# Side-chain swaps in an antibody against a lipoyl-binding protein

The target is a lipoyl-binding domain-containing protein from Actinomycetes, possibly a single domain of it: MKKTQTLEALAGGDAAQAVVTAWFKNEGDTVAAGEVLLEVEAEKSASEIESAHDGILSRIVAVVGDEVEIGDAIAEFEVSE

The starting antibody Fv, numbered sequentially along each chain: VH: EVQLVESGAEVKKPGASVKVSCKASGYTFTEYNIHWVRQAPGQRLEWMGWIHTLVSLTKYSQKFQDRVTITRDTSASTAYMELSSLRSEDTAIYYCARTLGERREDGIGKTSNALAYWGQGTLVTVSS VL: QSALTQPASVSGSPGQSITISCTGTSSDVGYGDSVSWFQQHPGKAPKLMLYDVSKRPSGVSSRFSGSKSGNTASLTISGLQAEDEADYYCSSSDRENKHVFGGGTKLTVL

Structure prediction before any mutation:
Amino acid sequence: MKKTQTLEALAGGDAAQAVVTAWFKNEGDTVAAGEVLLEVEAEKSASEIESAHDGILSRIVAVVGDEVEIGDAIAEFEVSE
Amino acid sequence: EVQLVESGAEVKKPGASVKVSCKASGYTFTEYNIHWVRQAPGQRLEWMGWIHTLVSLTKYSQKFQDRVTITRDTSASTAYMELSSLRSEDTAIYYCARTLGERREDGIGKTSNALAYWGQGTLVTVSS
Amino acid sequence: QSALTQPASVSGSPGQSITISCTGTSSDVGYGDSVSWFQQHPGKAPKLMLYDVSKRPSGVSSRFSGSKSGNTASLTISGLQAEDEADYYCSSSDRENKHVFGGGTKLTVL
Repeated sequence: MKKTQTLEALAGGDAAQAVVTAWFKNEGDTVAAGEVLLEVEAEKSASEIESAHDGILSRIVAVVGDEVEIGDAIAEFEVSE
Repeated sequence: EVQLVESGAEVKKPGASVKVSCKASGYTFTEYNIHWVRQAPGQRLEWMGWIHTLVSLTKYSQKFQDRVTITRDTSASTAYMELSSLRSEDTAIYYCARTLGERREDGIGKTSNALAYWGQGTLVTVSS
Repeated sequence: QSALTQPASVSGSPGQSITISCTGTSSDVGYGDSVSWFQQHPGKAPKLMLYDVSKRPSGVSSRFSGSKSGNTASLTISGLQAEDEADYYCSSSDRENKHVFGGGTKLTVL
């Protein structure tokens, strides 16, 4: 079953946008909820974004260099059920 | 209108460095990535690297990563590419290019990274 | 880093259709839909003709179309005209927005 993760929050409270600076997992990796997936940066503030799901990271939607806003899709997962 | 204007042709000796500038106009400079692509005479296009102009994030081709540095000056709306330890095979036209940046409805990547706008090219000649 | 594979040359007569192939790997052409095609006339910068496999920028003729199957993308030019004679390059990108170009195809209109 496919699940989509969106960007829920950014460090700094009032930041509207960030840039994806790194991914720490590959497509096809098994991930647990709470594992760090990626880093984003808003000006001088960096945030580590954790997986919302237990499953397989099936698609990296926001690639390194993409600008993302709260609510944007960033990843897709294949989860059991 | 989007324009990318590059600095003038350069003649260099082996072992030197060259820094090519790419001045952007007609859009908000920090909203789009700048890529550098070269083309040696009679050869294919060869991607060198990109810079995210807002946060200065860079990624480089494995071939060039030890010799290329891409930077930008946001107050001048200008990107730069510096190539060091020049060799005769570095003789080429060096282009800067801006991404299209069109939002994708689906697929991988939030925006299209297609290289839509190109500078006029800078000929760098490396000779003994 | 290997270039994407394109035929070195193709030819056609005015009014015909031609297709140029671009073969890569599951890490580039087969990864996502970031295939672009560029036309380059002698002495000119490349011009973007297609992006995201099949989308045309504003001002590009509908005679230019694109498709992809697996690790191979295709550019088709219908109604071939003399001004279509040029070099054509494909490109693809990876998850870090790194591009790789094809070796280029010289199109001759006979």

All structures and binding changes here are computer predictions, and none is measured.

1. What do VH Asn33→Pro and VH Lys110→Arg do to the starting design? Together they bring a large predicted gain, and this candidate becomes the reference. Lys110 lies against target Ala62, Asp66 and Asp72, with hydrogen bonds involving Asp66 and Ala73. Arg110, in CDR-H3, instead rests on target Val61 and Asp66 and forms a salt bridge with the latter, a natural pairing for arginine's flat, positive tip. Position 33 only shifts from grazing target Gly65 to grazing Glu67. VH Leu54 also gains contact with target Val19 and VH Thr111 a hydrogen bond to target Glu67, while VH Trp50 leaves target Val64. Neither swap can be credited alone.

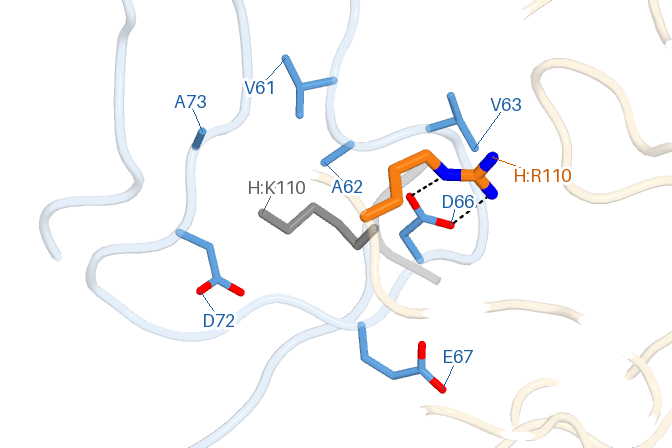
VH Lys110→Arg, with the old side chain in gray, the new one in orange and target residues, including Val61, Asp66 and Asp72, in blue. Only one of the repeated predictions is pictured each time, with dashes for its possible hydrogen bonds; the description keeps to bonds found in a majority of the models.

2. How does VH Glu31→Arg fare in CDR-H1? It is predicted to be advantageous and joins the first two swaps in the reference. Glu31 only brushes target Gln17 and Glu67. Arg31 settles against Gln17, hydrogen-bonds to it through the backbone and makes a salt bridge with target Glu69. A positive side chain probably suits this acidic surface better than a negative one.

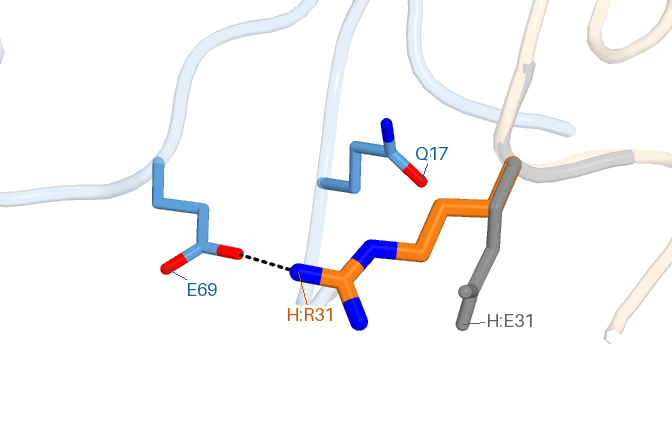
VH Glu31→Arg beside target Gln17 and Glu69.

3. What about VH Leu54→Arg with VH Val55→Ile, in CDR-H2? The pair is expected to hurt and is not kept. Leu54 covers target Ala18, Val19 and Glu43. Arg54 trades these for a salt bridge to target Glu67 and a hydrogen bond to the backbone of target Glu41, while Ile55 keeps valine's contacts with Val19 and Glu41. New hydrogen bonds appear elsewhere, but VH Arg31 loses target Glu69 and VH Thr111 loses Glu67. The new salt bridge may be poor compensation for leucine's nonpolar cover, though the isoleucine could contribute too.

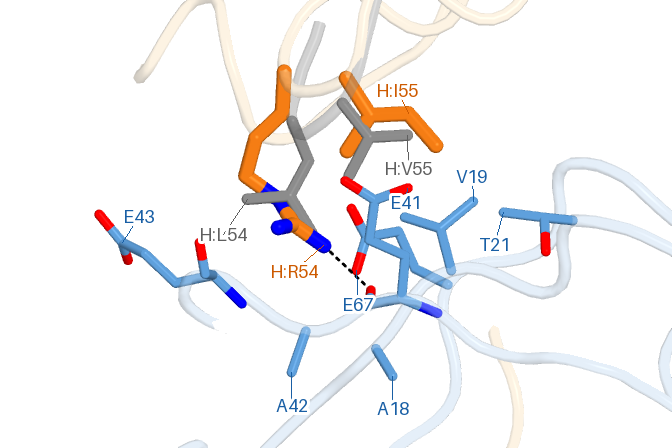
VH Leu54→Arg and Val55→Ile near target Ala18, Val19, Glu41, Glu43 and Glu67.

4. What follows from VH Gly101→Trp and VH Gly107→Arg in CDR-H3? The result is a predicted loss, so the reference stands. The glycines lie at the fringe of target Glu67 and Asp72, respectively. Trp101 now leans on target Asp66, and Arg107 pairs with Asp72. However, VH His52 and Thr111 both lose their hydrogen bonds to Glu67, which forms a salt bridge with VH Arg31 instead. Bulky side chains may restrict a loop that relies on glycine's flexibility.

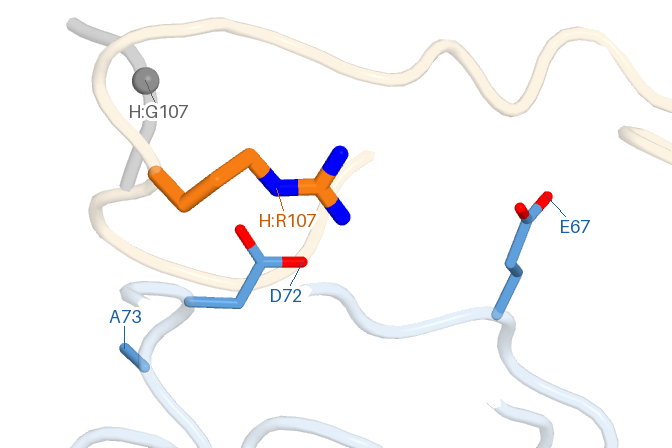
VH Gly107→Arg with target Glu67, Asp72 and Ala73.

5. What does VH Val55→Gln do on its own? It is predicted to be severely damaging and is set aside. Val55 touches target Val19 and Glu41, whereas Gln55 retains only Glu41, and neighboring VH Leu54 slips off target Ala18. This suggests that the strand surface around Val19 favors a nonpolar partner over a long, polar amide.

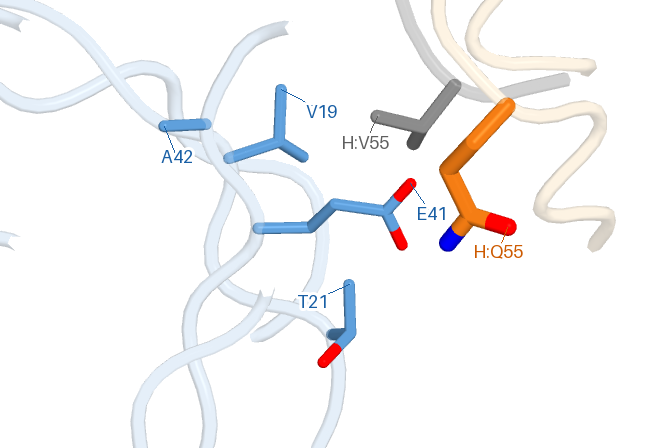
VH Val55→Gln near target Val19 and Glu41.

6. How does the design respond to VH Arg31→Phe plus VH Ser112→His? These swaps are expected to hurt, and both are dropped. Phe31 preserves the backbone hydrogen bond and side-chain contact with target Gln17, but an uncharged ring cannot make arginine's salt bridge to target Glu69. Position 112 has no lasting contact with either residue. VH Val55 also loses target Val19, and VL Arg95 loses target Val63. The missing charge is a plausible cause, although an indirect effect of the histidine remains possible.

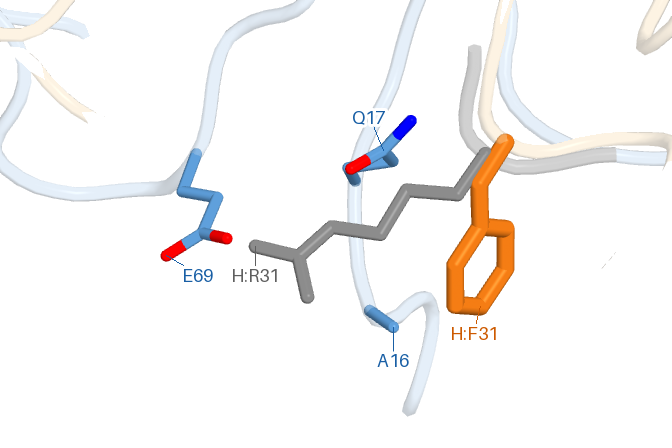
VH Arg31→Phe beside target Gln17 and Glu69.

7. And VH Val55→Asn combined with VH Arg110→Asp? A large predicted loss leaves the reference as it is. Asn55 keeps valine's contacts with target Val19 and Glu41 and adds a hydrogen bond to Glu41. Asp110 gives up both target Val61 and the salt bridge to target Asp66, and VH Thr111 loses its bond to target Glu67. Repulsion between the aspartates is a likely factor, but a polar residue at 55 may share the blame, as the glutamine result suggests.

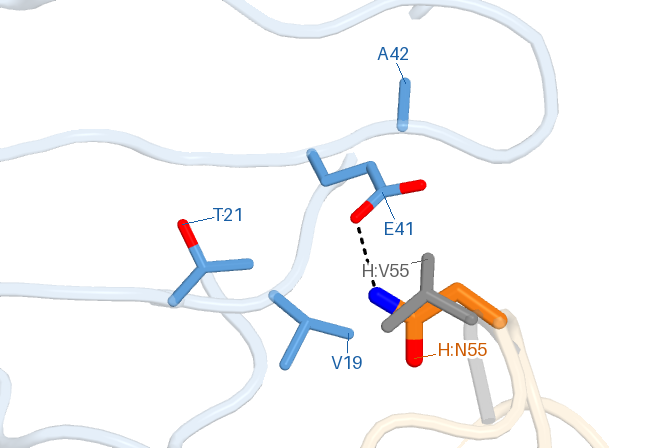
VH Val55→Asn near target Val19 and Glu41.

8. What comes of VH His52→Asn in CDR-H2? It is predicted to be damaging, so histidine stays. Asparagine reproduces histidine's contact with target Val19 and its hydrogen bond to target Glu67, so the direct contacts do not explain the result. VH Arg31 gains a hydrogen bond to target Gln17, but VH Leu54 leaves target Ala18 and Val19, and VH Thr111 lets go of Glu67. The histidine ring may help hold its neighbors in place.

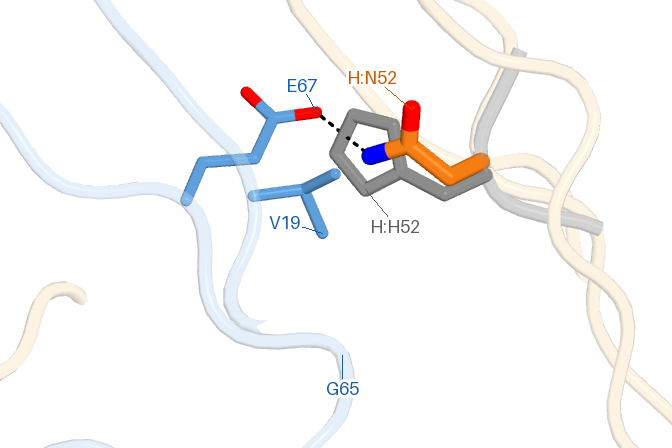
VH His52→Asn with target Val19, Gly65 and Glu67.

9. What is the effect of VH Thr111→Val in CDR-H3? The swap is predicted to be tolerated, with essentially no change, and the reference keeps threonine. Valine has a similar shape but carries a methyl in place of the hydroxyl, so the hydrogen bond to target Glu67 becomes a simple packing contact. That bond appears replaceable, which cautions against blaming its loss for the outcomes of other candidates.

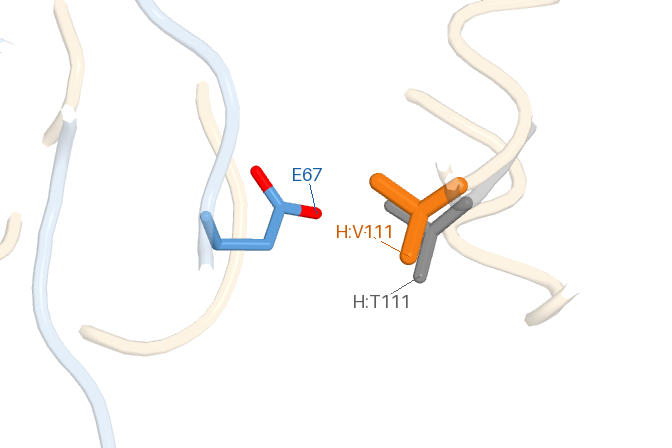
VH Thr111→Val next to target Glu67.

10. How does VH Arg103→Leu play out in the same loop? It is expected to hurt badly and is not adopted. Arg103 lies along target Glu69 and forms a salt bridge with target Asp72, while the shorter, uncharged leucine holds neither. VH Arg104 picks up Asp72, VH Leu54 reaches target Gln17 and VL Tyr31 bonds to target Glu27, but these do not make up the difference. The acidic loop seems to favor a long, positive side chain at this particular position.

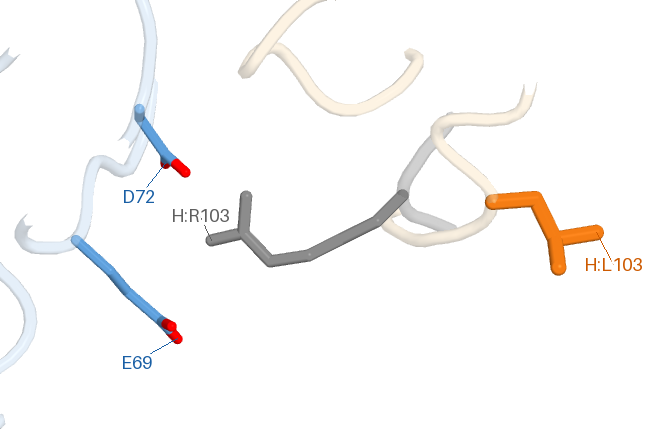
VH Arg103→Leu near target Glu69 and Asp72.

11. What happens with VL Tyr31→Glu and VL Asn97→Lys? The predicted loss is large, and neither carries forward. Tyr31, in CDR-L1, skims target Glu27, Ile60 and Val63, and glutamate loses even that. Asn97, in CDR-L3, hydrogen-bonds to target Asp66 and the backbone of target Val64. Lys97 instead lies over target Gly65 and Asp66, making a salt bridge to the latter. VL Arg95 shifts from target Val63 and Val64 to the backbone of Ile60, VH Leu57 leaves target Thr21, and VH Arg110 comes close to the like-charged target Arg59. Either swap could drive this rearrangement, which appears to outweigh the new salt bridge.

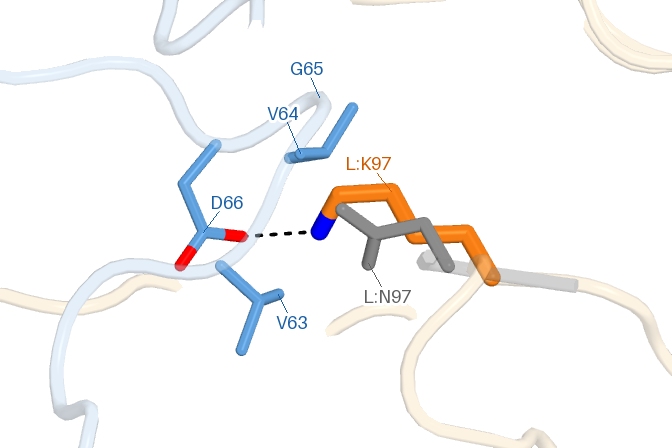
VL Asn97→Lys with target Val64, Gly65 and Asp66.

12. What does VH Lys59→Val change? It is predicted to be strongly damaging, so lysine remains. This CDR-H2 residue only grazes target Val64, and valine makes no consistent contact, which does little to explain so large an effect. VH Arg31 loses its salt bridge to target Glu69 and VH Val55 leaves target Val19, hinting at an indirect role in positioning the binder.

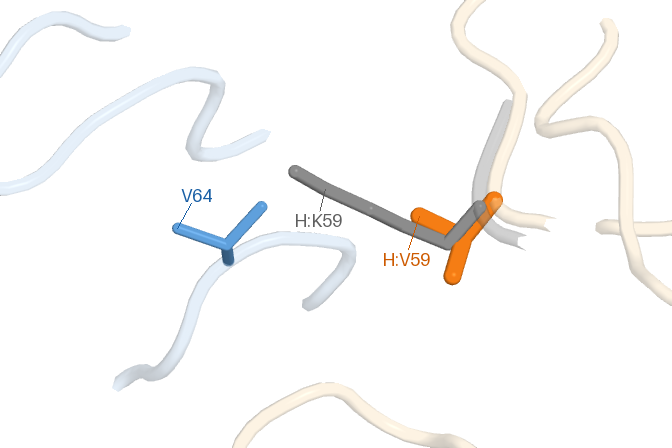
VH Lys59→Val near target Val64.

13. Where do VH Leu54→Asp and VH Leu57→Ile lead? They give a steep predicted loss and are discarded. Ile57 maintains leucine's contact with target Thr21, but Asp54 abandons target Ala18, Val19 and Glu43. The links from VH Arg31 to target Glu69 and from VH Thr111 to target Glu67 also disappear. Aspartate is the likelier cause, since it brings a negative charge to a nonpolar patch bordered by glutamates, but this pair cannot isolate it.

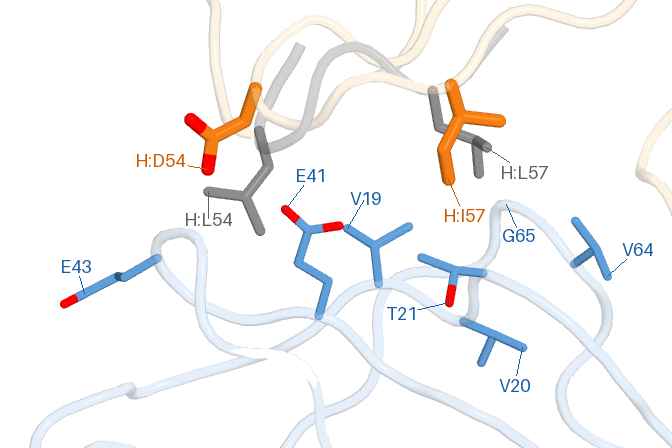
VH Leu54→Asp and Leu57→Ile near target Val19, Thr21 and Glu43.

14. How do VH Arg31→Val and VL Asp94→Arg compare with the reference? They are expected to hurt, and the reference is unchanged. Val31 keeps the backbone hydrogen bond to target Gln17 but loses both the packing against it and the salt bridge to target Glu69. Asp94 brushes target Val63, while Arg94 finds no stable partner. VL Tyr31 gains a bond to target Glu27, but VL Arg95 loses target Val63 and Val64, and VH Val55 loses target Val19. The result fits a preference for arginine at VH 31, though either swap may contribute.

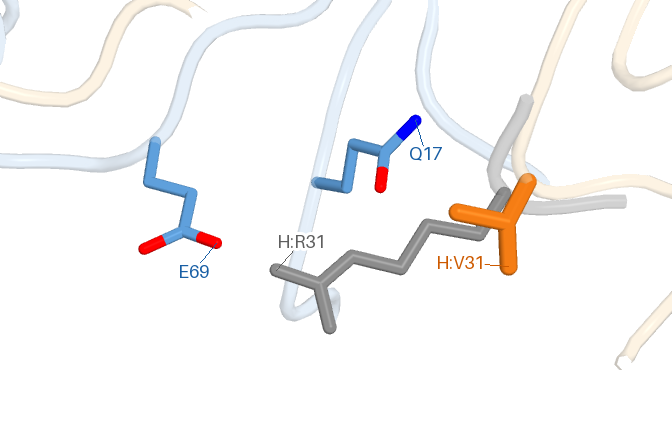
VH Arg31→Val beside target Gln17 and Glu69.

15. What results from VH Ser112→His with VL Asn97→Gly? The pair is predicted to be highly damaging and is left behind. The complex cannot be modelled reliably, so its new contacts are unknown. In the reference, Ser112 has no persistent target contact, while Asn97 bonds to target Val64 and Asp66. Glycine removes that polar side chain and may loosen CDR-L3, but this remains a guess.

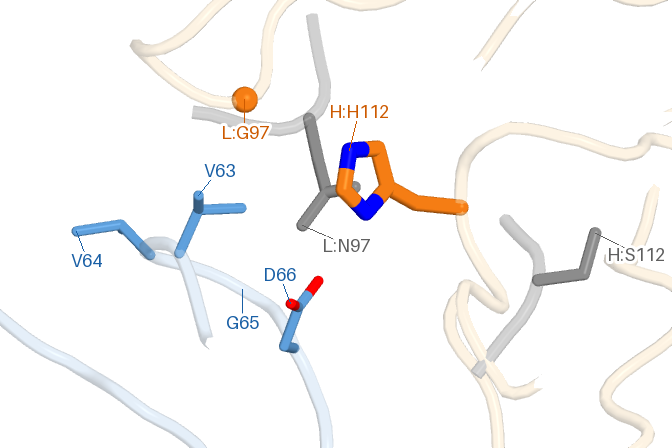
VL Asn97→Gly and VH Ser112→His, laid onto the reference's pose, with target Val63, Val64, Gly65 and Asp66.

16. What about VL Arg95→Ser in CDR-L3? The predicted effect is about neutral, and the reference retains arginine. Serine gives up the salt bridge to target Glu27 and the contact with target Val63, but preserves the hydrogen bond between its own backbone and that of target Val64. The main chain may therefore matter more here than the side chain.

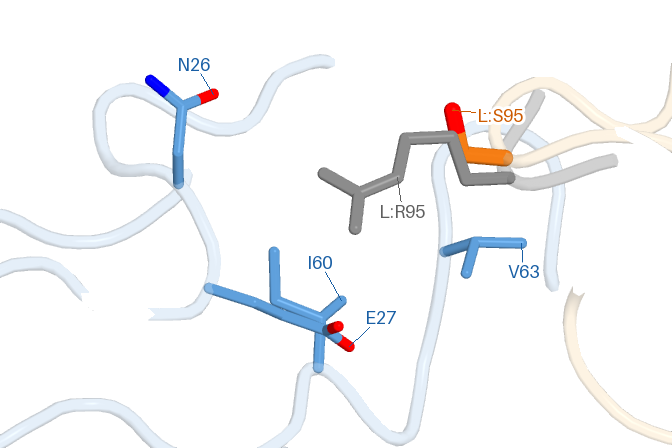
VL Arg95→Ser near target Glu27, Ile60 and Val63.

17. What do VH Leu54→Asp and VL Asn97→Ser do together? They are expected to hurt substantially and are not kept. Asp54 again loses target Ala18, Val19 and Glu43. Ser97 holds the backbone of target Val64 but no longer bonds to target Asp66. VH His52 and Thr111 release target Glu67, VH Arg31 switches to it from target Glu69, and VL Tyr31 engages target Glu27. A second poor result with Asp54 adds to the suspicion against it, though the serine may also cost something.

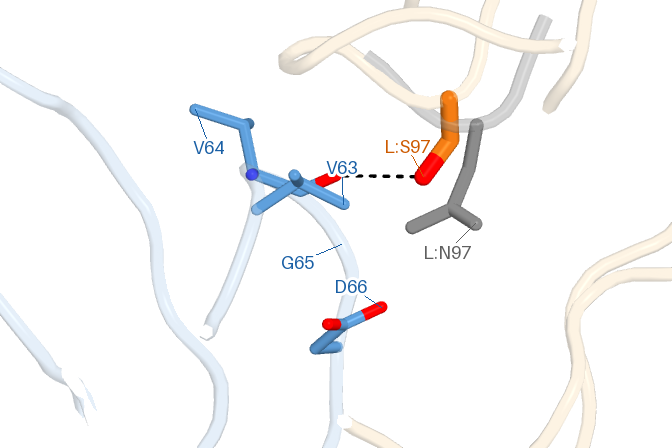
VL Asn97→Ser with target Val64, Gly65 and Asp66.

The best design overall is candidate 2, which carries VH Glu31→Arg, Asn33→Pro and Lys110→Arg. It has a confidently modelled interface and a large predicted gain over the start.

Its sequence is: VH: EVQLVESGAEVKKPGASVKVSCKASGYTFTRYPIHWVRQAPGQRLEWMGWIHTLVSLTKYSQKFQDRVTITRDTSASTAYMELSSLRSEDTAIYYCARTLGERREDGIGRTSNALAYWGQGTLVTVSS VL: QSALTQPASVSGSPGQSITISCTGTSSDVGYGDSVSWFQQHPGKAPKLMLYDVSKRPSGVSSRFSGSKSGNTASLTISGLQAEDEADYYCSSSDRENKHVFGGGTKLTVL

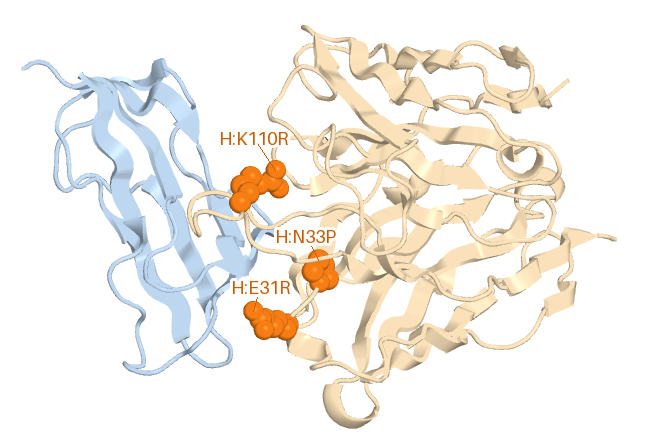
The final complex, with the target in pale blue, the binder in pale orange and the side chains that differ from the start as orange spheres.

For this target, the predictions favor long, positive side chains placed against its acidic stretch: VH Arg31 at target Glu69, VH Arg103 at target Asp72 and VH Arg110 at target Asp66. The evidence is most direct for positions 31 and 103, since Arg110 arrives together with VH Pro33. Beside that stretch, they favor nonpolar VH Leu54 and Val55 over target Val19, and the ring of VH His52 between target Val19 and Glu67. In VL, they favor keeping the backbone bond from position 95 to target Val64 and, less certainly, a small amide at 97 that reaches both Val64 and target Asp66. VH Lys59 also appears worth keeping despite its slight contact, while VH 111 tolerates valine and VL 95 tolerates serine.

The predictions argue against acidic residues facing the target's carboxylates, polar or charged replacements at VH 54 and 55, and filling both VH Gly101 and Gly107 with bulky side chains. Extra positive charge is not enough by itself: candidates that add a salt bridge while disturbing the neighboring contacts are predicted to bind less well.